User: The target is a putative zinc-binding protein from Colwelliaceae, or possibly one domain of it: MKNNKPLVFSCSGCSHLATMANDIALTLDSDGIAEMSCISWLMAASDEKIKAKCLGRKVILIEGCGDSCSQDCLIKAGVNIDAHFNISDLGFIARSASDGSLQENSIAMAHVYAELSRLGLSTT

The starting design is a 66-residue minibinder: SPLDRIAFALKRPYYKITYILMYIKDISPKERREYQALHKILEIILEPIMKILRRWREEARRRYGN

Folding the sequences together gives this model.
Amino acid sequence: MKNNKPLVFSCSGCSHLATMANDIALTLDSDGIAEMSCISWLMAASDEKIKAKCLGRKVILIEGCGDSCSQDCLIKAGVNIDAHFNISDLGFIARSASDGSLQENSIAMAHVYAELSRLGLSTT
Amino acid sequence: SPLDRIAFALKRPYYKITYILMYIKDISPKERREYQALHKILEIILEPIMKILRRWREEARRRYGN
């Protein structure tokens, strides 16, 4: 069994909240905290392949809005989500991706990092 | 792009200071004021850069992701 860093998946939506979720996932990958998996692969892969990829690994899911294709894929494959974030829960209002703000991004990022630390999922 | 690289370099300390101000409780009042000042400076530099980059990414998504 591999004891690899967590996998992180993000929302595939078009809102600025979806963009924020994707940016957080990319930052986690860049910091070496998690491995970001390709969203197009997740959407195309069979349930068996998804389950095999996640086997023995912690799973982080970051959603921007109510469009939950990534969540649906993981749940259908029987994958447990060890940390699940919905950026809209932070009180931000969904807007177009060009309307996002640096302040909102930094607050969401700080929240995710703090919660992952509390859960023991950020070892770096 | 050069703009992406500059944004990346400045975003990391900006995000770290946000985390410090929100979650680190044992900084002195002097340190807090210094972090707040630096946070604001980075924000003033970053905000126009980030607006340009977000608009460019959204435009590319509409052209290719539609």
């Amino acid at each position: 069994m591999k004891n690899n860093k967590p996998l992180v998946f993000s929302c595939s939506g078009c809102s600025h909240l979806a963009t924020m979720a994707n940016d957080i996932a990319l930052t986690l990958d860049s910091d070496g905290i998690a491995e970001m998996s390709c969203i197009s692969w997740l959407m195309a892969a069979s349930d068996e392949k998804i389950k095999a990829k996640c086997l023995g690994r912690k799973v982080i899911l970051i959603e921007g809005c109510g469009d939950s294709c990534s969540q649906d894929c993981l749940i259908k494959a029987g994958v447990n989500i060890d940390a699940h974030f919905n950026i809209s829960d932070l009180g931000f209002i969904a807007r177009s991706a060009s309307d996002g703000s640096l302040q909102e991004n930094s607050i969401a990022m700080a929240h995710v990092y703090a919660e992952l630390s509390r859960l023991g999922l950020s070892t770096t | 792009s050069p703009l992406d690289r500059i944004a990346f370099a400045l975003k990391r300390p900006y995000y770290k200071i946000t985390y410090i101000l929100m979650y680190i409780k044992d900084i002195s009042p002097k340190e807090r004021r210094e972090y707040q000042a630096l946070h604001k400076i980075l924000e003033i530099i970053l905000e126009p850069i980030m607006k340009i980059l977000r608009r460019w990414r959204e435009e590319a998504r509409r052209r290719y992701g539609n």

Where does it sit?

Model: On a mostly helical site. The binder's first helix lies across the target's Asp31 and the stretch from Leu102 to Ala114, while its second reaches Leu102 and Gln103. All structures and outcomes here are computed predictions, not measurements.

User: Should I expect the binder edits Arg12Lys, Glu43Met and Leu46Lys to boost binding?

Model: No, expect a steep decline from the baseline, our best design so far. Arg12 pairs with the target's Asp31, Glu43 hydrogen-bonds to its Gln103, and Leu46 rests against its Leu102. The variant cannot be placed reliably, but burying lysine's charge against leucine could be costly.

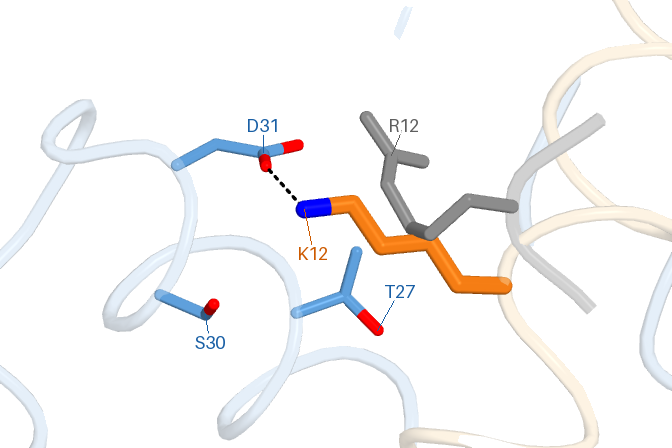
Arg12Lys near the target's Thr27, Ser30 and Asp31, with the old side chain gray, the new orange and the target blue. In every panel, a dashed line is a polar contact in that particular model; the text follows the consensus of the predictions, so the two can differ.

User: How do Tyr19Trp, Glu43Gln and Glu58Arg affect the favourability of binding?

Model: It is predicted to drop sharply, with no dependable pose. Tyr19 covers the target's Ala110, Tyr113 and Ala114, where tryptophan may be too bulky. Glu43 also loses its charge, while Glu58 has no lasting contact to lose.

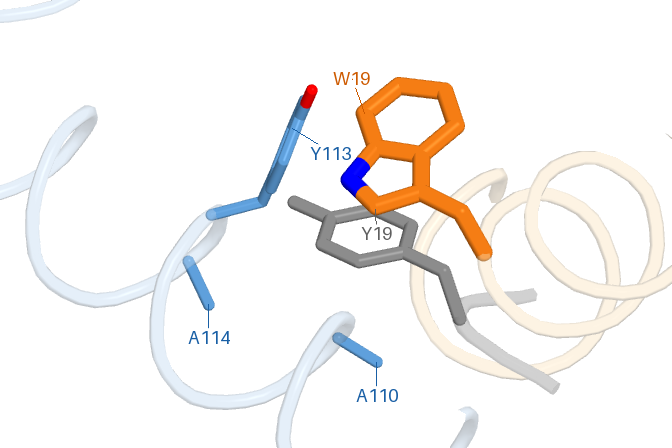
Tyr19Trp beside the target's Ala110, Tyr113 and Ala114.

User: With Tyr14Phe, Glu43Arg and Glu47Ser, does the binder become less sticky?

Model: Yes, far less sticky in the prediction, and its placement is uncertain. Tyr14 lies against the target's Leu102 and Ser106, and Glu47 only grazes the site. Losing the hydroxyl could matter, as could reversing the charge beside the target's Gln103.

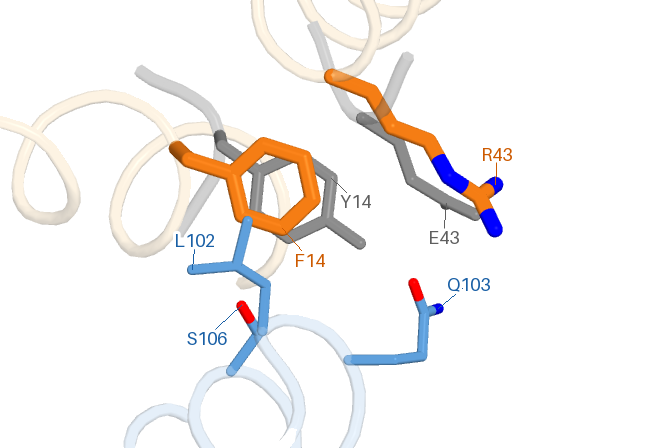
Tyr14Phe and Glu43Arg near the target's Leu102, Gln103 and Ser106.

User: Compared with the baseline, do Tyr23Phe and Ile27Leu improve binding?

Model: Yes, predicted binding improves, making this the baseline. Phe23 stays on the target's Ala110 and Ala114, a nonpolar surface suited to a ring, and trades His111 for Tyr113. Loop position 27 makes no stable contact either way. Elsewhere, binder Phe8 meets the target's Leu26, and binder Tyr15 leaves Ser106 and hydrogen-bonds to Asp23, suggesting a shifted fit.

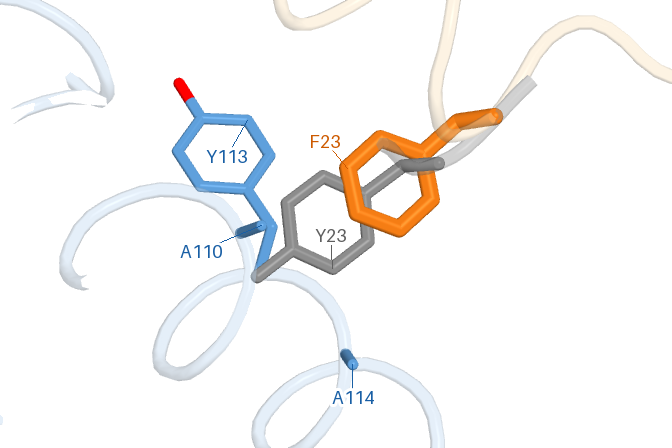
Tyr23Phe by the target's Ala110, Tyr113 and Ala114, with the old binder overlaid on the new pose.

User: Is binding impaired by Arg12Tyr and Met22Lys?

Model: Not at all; it is predicted to be enhanced, and both edits carry forward. Tyr12 replaces the salt bridge to the target's Asp31 with a hydrogen bond and leans on Thr27 and Ser30. Lys22 touches the target's Ala110, as methionine does. Binder Lys16 now pairs with Asp31, perhaps compensating for the arginine.

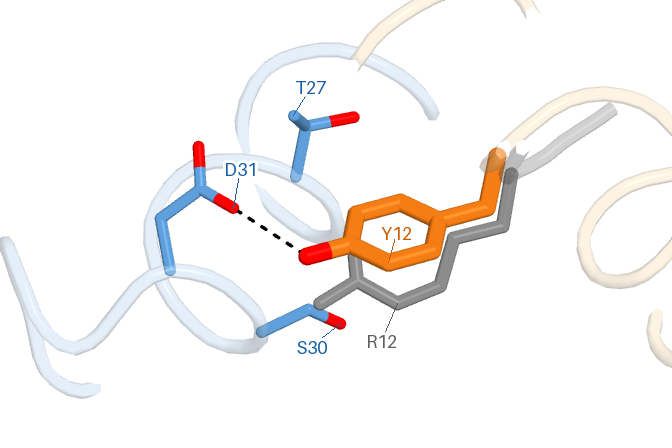
Arg12Tyr beside the target's Thr27, Ser30 and Asp31.

User: Will Phe8Gln, Tyr12Arg and Phe23Tyr let the binder engage more strongly?

Model: Yes, more strongly by prediction, so this becomes the baseline. Arg12 takes the salt bridge to the target's Asp31 back from Lys16, Tyr23 regains His111, and binder Tyr14 and Tyr15 return to Ser106. Gln8 gives up phenylalanine's contacts with the target's Asp23, Leu26 and Thr27. Two edits undo parts of earlier gains, so a residue's value may depend on its neighbours.

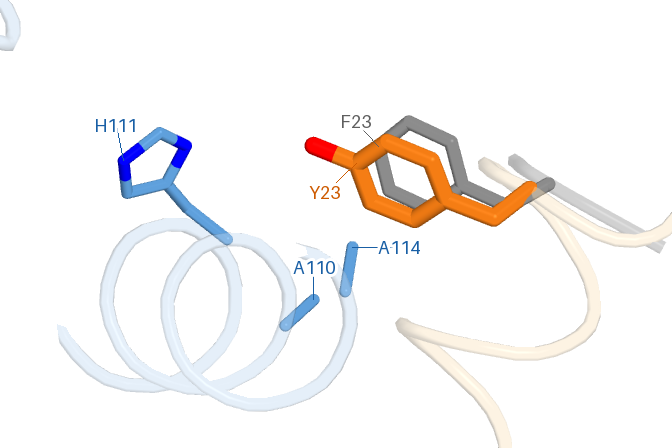
Phe23Tyr by the target's Ala110, His111 and Ala114, with the old binder overlaid on the new pose.

User: Should I expect a boost from Tyr15Gln, Tyr23Met and Arg54Ser?

Model: No, expect a large decline and no trustworthy pose. Tyr15 bridges the target's Asp23 and Thr27 to Asn105, Ser106 and Met109, a span glutamine probably cannot fill. The ring over the target's Ala110 and Ala114 goes too, along with the arginine against its Asp99.

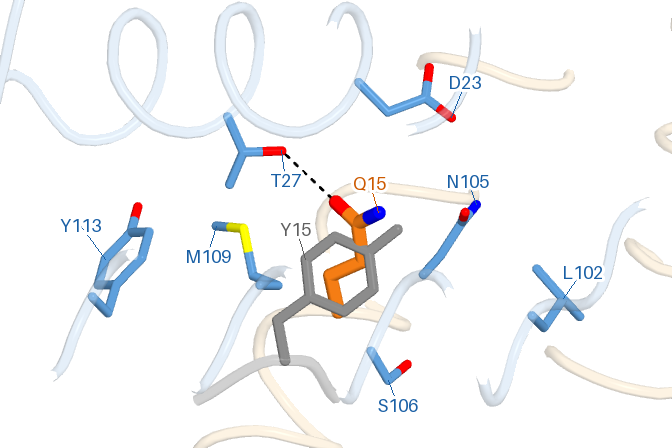
Tyr15Gln among target residues including Asp23, Thr27, Ser106 and Met109.

User: What happens to favourability with Lys22Trp, Glu43Thr and Leu46Met?

Model: Computed favourability plunges, and the pose is unresolved. Lys22 has no lasting contact in this baseline. Threonine may be too short to reach the target's Gln103, and methionine may fit Leu102 less snugly than leucine.

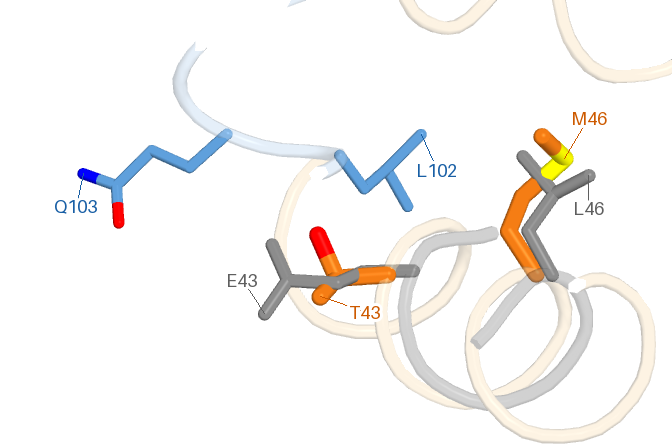
Glu43Thr and Leu46Met by the target's Leu102 and Gln103.

User: Do Lys11Arg, Glu43Trp and Arg57Met make the binder less sticky?

Model: Yes, much less, the prediction says. Arg11 keeps the salt bridge to the target's Asp23, and both it and Trp43 touch Leu102. However, the hydrogen bonds from binder positions 43 and 47 to Gln103 vanish, as does Arg57's salt bridge to Asp99. The added bulk apparently cannot replace those polar links.

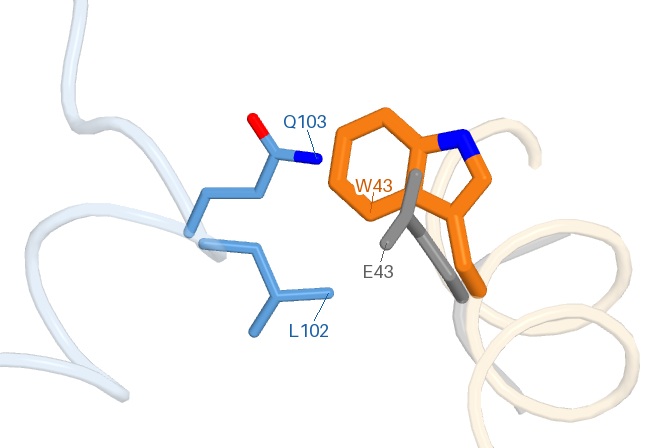
Glu43Trp beside the target's Leu102 and Gln103.

User: Does the Gln8Phe and Leu38Met variant improve on the baseline?

Model: No, predicted binding declines heavily, leaving no reliable pose. Neither original residue holds the target steadily, and earlier baselines accommodate Phe8, so the contacts don't explain this.

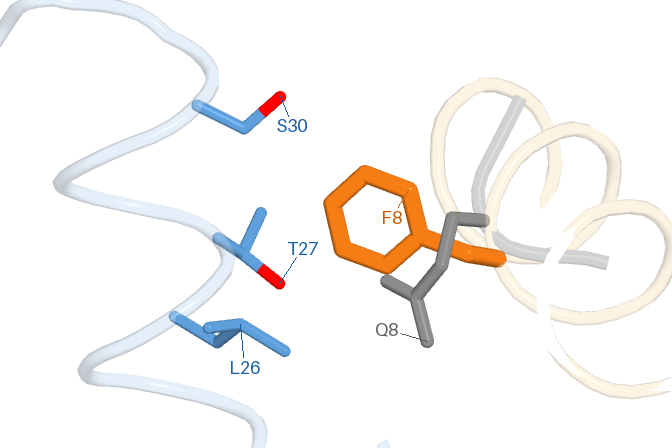
Gln8Phe near the target's Leu26, Thr27 and Ser30.

User: Do Lys22Val, Tyr23Leu and Glu43Gln impair binding?

Model: Yes, severe impairment is predicted, with the placement unclear. Lys22 has little contact to lose, but leucine may cover the target's Ala110, His111 and Ala114 less well than a flat ring. Glutamine could still hydrogen-bond to its Gln103, though without glutamate's charge.

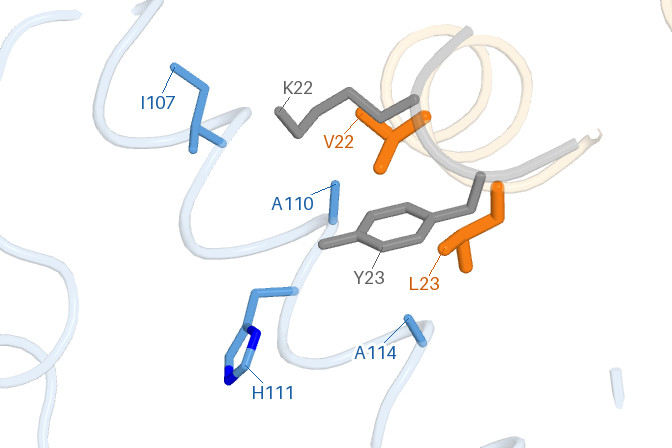
Tyr23Leu and Lys22Val near the target's Ile107, Ala110, His111 and Ala114, with the variant overlaid on the earlier pose.

User: Will Tyr15His and Lys16Glu strengthen engagement?

Model: No, modelled engagement is far weaker. The smaller His15 keeps only the target's Met109, losing the hydrogen bond to Asp23. Glu16 drops lysine's contact with the target's Tyr113 and brings negative charge near Asp31. Binder Lys11 also loses its salt bridge to Asp23.

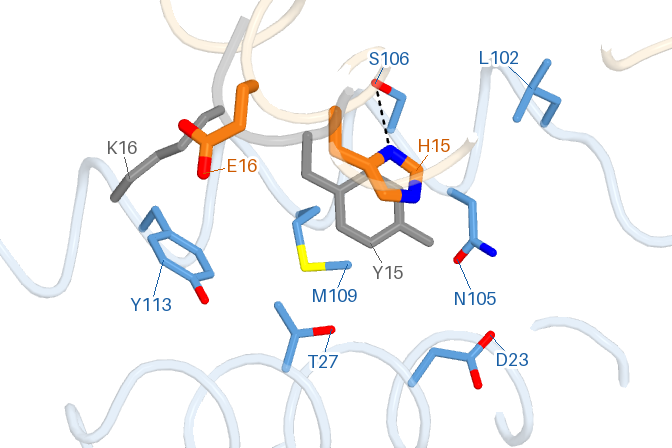
Tyr15His and Lys16Glu among target residues including Asp23, Met109 and Tyr113.

User: Is a boost likely from Arg12Ser, Tyr15Ser and Glu43Arg?

Model: No, expect a major decline, with no credible pose. Serine lacks both Arg12's charge for the target's Asp31 and Tyr15's reach across the site. Glu43's hydrogen bond to the target's Gln103 is also at risk.

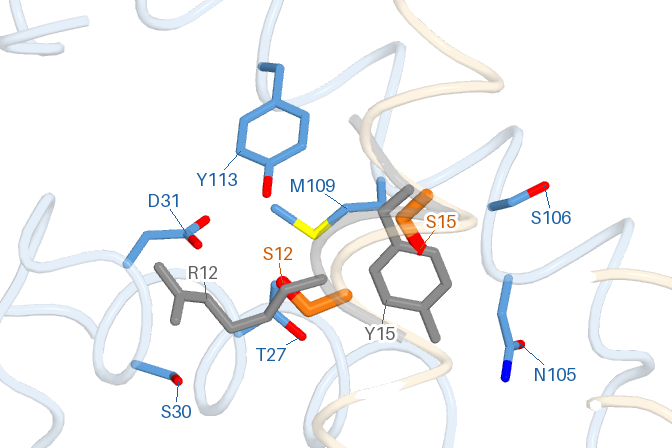
Tyr15Ser and Arg12Ser near the target's Asp31, Ser106 and Met109, with the variant overlaid on the earlier pose.

User: How does favourability respond to Gln8Arg, Lys16Arg and Trp56Arg?

Model: It goes up in the prediction, and all three enter the baseline. Unlike glutamine, Arg8 engages the target, forming a salt bridge with Asp23 and a hydrogen bond with Thr27. Arg16 keeps Tyr113, pairs with Asp31 and hydrogen-bonds to Thr124. Position 56 stays out of steady contact. Long, positive side chains plausibly suit this acidic patch, though no edit is tested alone.

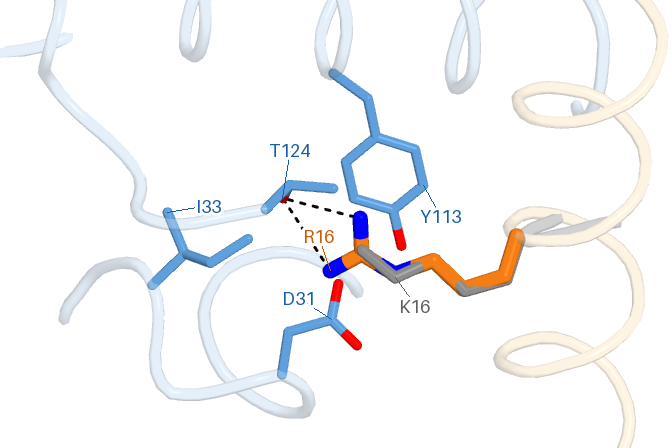
Lys16Arg beside the target's Asp31, Ile33, Tyr113 and Thr124.

User: Is the binder less sticky with Glu58His and Arg61Leu?

Model: Yes, it is predicted to be far less sticky. Both original residues merely brush the target's Ser98, and neither replacement keeps a contact. The damage may be indirect: binder Arg57 loses its salt bridge to Asp99, and Arg16 no longer nestles against Thr124.

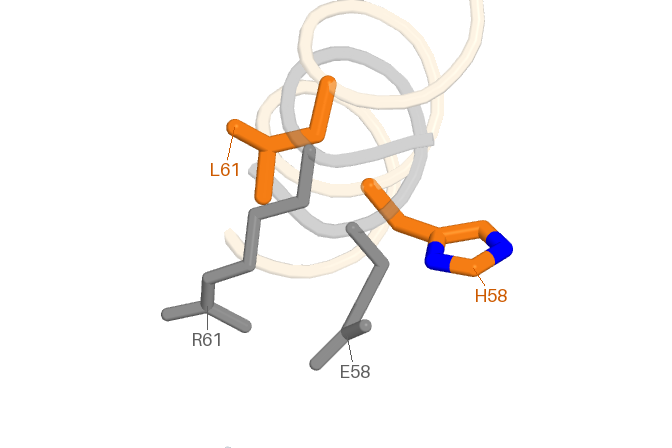
Arg61Leu and Glu58His, with the old binder overlaid on the new pose and no target residue close enough to draw.

User: Against the baseline, is binding improved by Arg8Glu and Tyr14Ser?

Model: No, computed binding falls a long way, and the pose is in doubt. Glu8 would likely repel the target's Asp23, which arginine attracts, while Ser14 lacks the ring that covers Leu102 and Ser106.

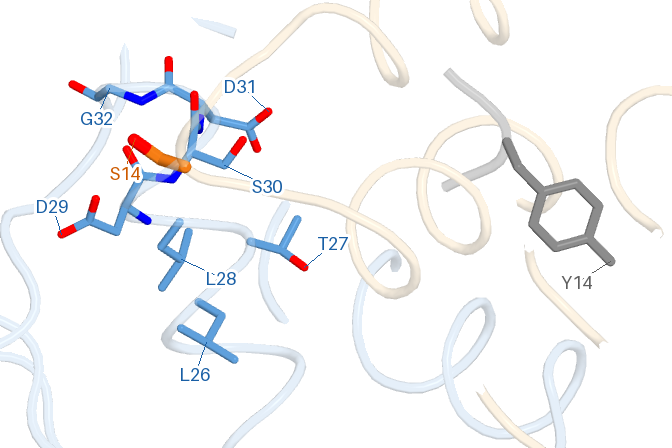
Tyr14Ser with the target's Leu26 through Gly32, the variant overlaid on the earlier pose.

User: Is binding impaired by Arg16Glu and Glu58Gln?

Model: Yes, greatly, according to the prediction. Glu16 loses arginine's links to the target's Asp31, Tyr113 and Thr124, whereas Gln58 skims Ser98 much as before. Charge repulsion from Asp31 is a likely cause, consistent with the Lys16Glu variant.

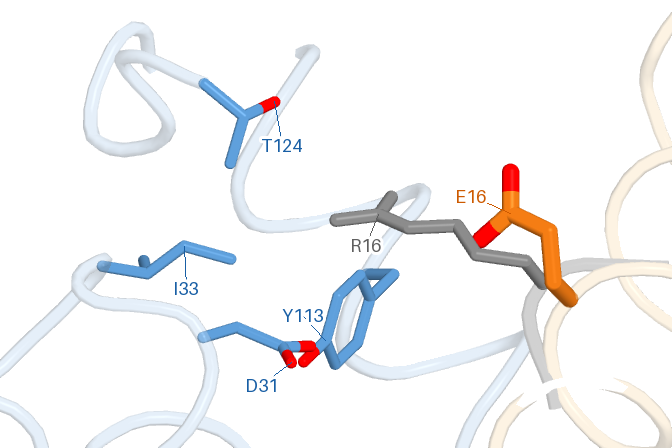
Arg16Glu near the target's Asp31, Ile33, Tyr113 and Thr124.

User: Will Lys11Arg and Arg54Asp let the binder engage more strongly?

Model: No, expect much weaker engagement. Arg11 again keeps the target's Asp23 and adds Leu102, while binder Glu47 leaves Leu102. Asp54 loses arginine's contact with the target's Asp99, and Arg57's salt bridge there breaks. Like charges may be pushing apart, although Arg11 also appears in an earlier losing variant.

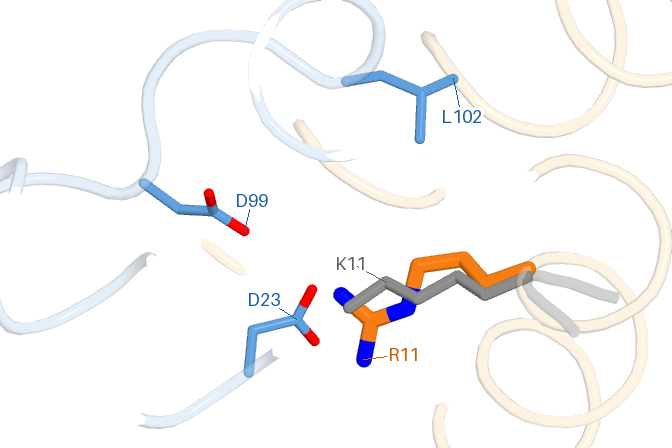
Lys11Arg near the target's Asp23, Asp99 and Leu102.

User: Which design is best overall?

Model: The current baseline, which differs from the start by Phe8Arg, Lys16Arg, Met22Lys, Ile27Leu and Trp56Arg. It is predicted to bind far better, with a confidently modelled interface: SPLDRIARALKRPYYRITYILKYIKDLSPKERREYQALHKILEIILEPIMKILRRRREEARRRYGN

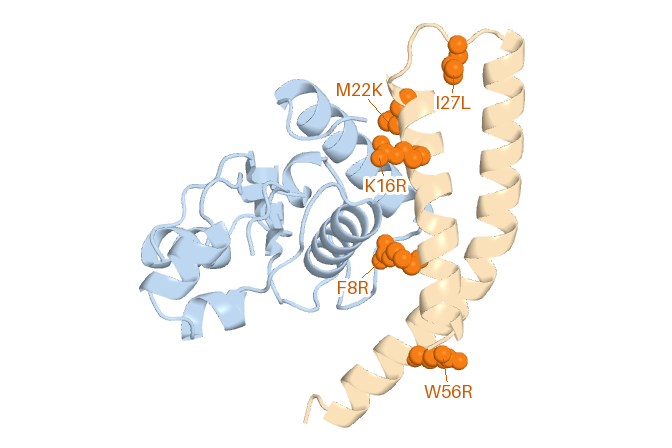
The final complex, with the target pale blue, the binder pale orange and side chains changed from the start as orange spheres.

User: What does this target want from a binder?

Model: The predictions favor an aromatic core flanked by positive charge. On the binder's first helix, Tyr14, Tyr15, Tyr19 and a ring at position 23 cover the target from Leu102 to Ala114. Tyr15 also reaches the target's Asp23, and Thr18 hydrogen-bonds to Ser106. Binder Arg8 and Lys11 pair with Asp23, and Arg12 and Arg16 with Asp31, although tyrosine can serve at position 12.

On the second helix, they favor Glu43 and Glu47 for hydrogen bonds to the target's Gln103, nonpolar Leu46 against Leu102, and Arg54 and Arg57 beside Asp99.

They disfavor acidic residues at binder positions 8, 16 and 54, smaller side chains at 14 and 15, nonaromatic ones at 23, and replacing Glu43. Because every variant combines edits, these preferences remain inferences.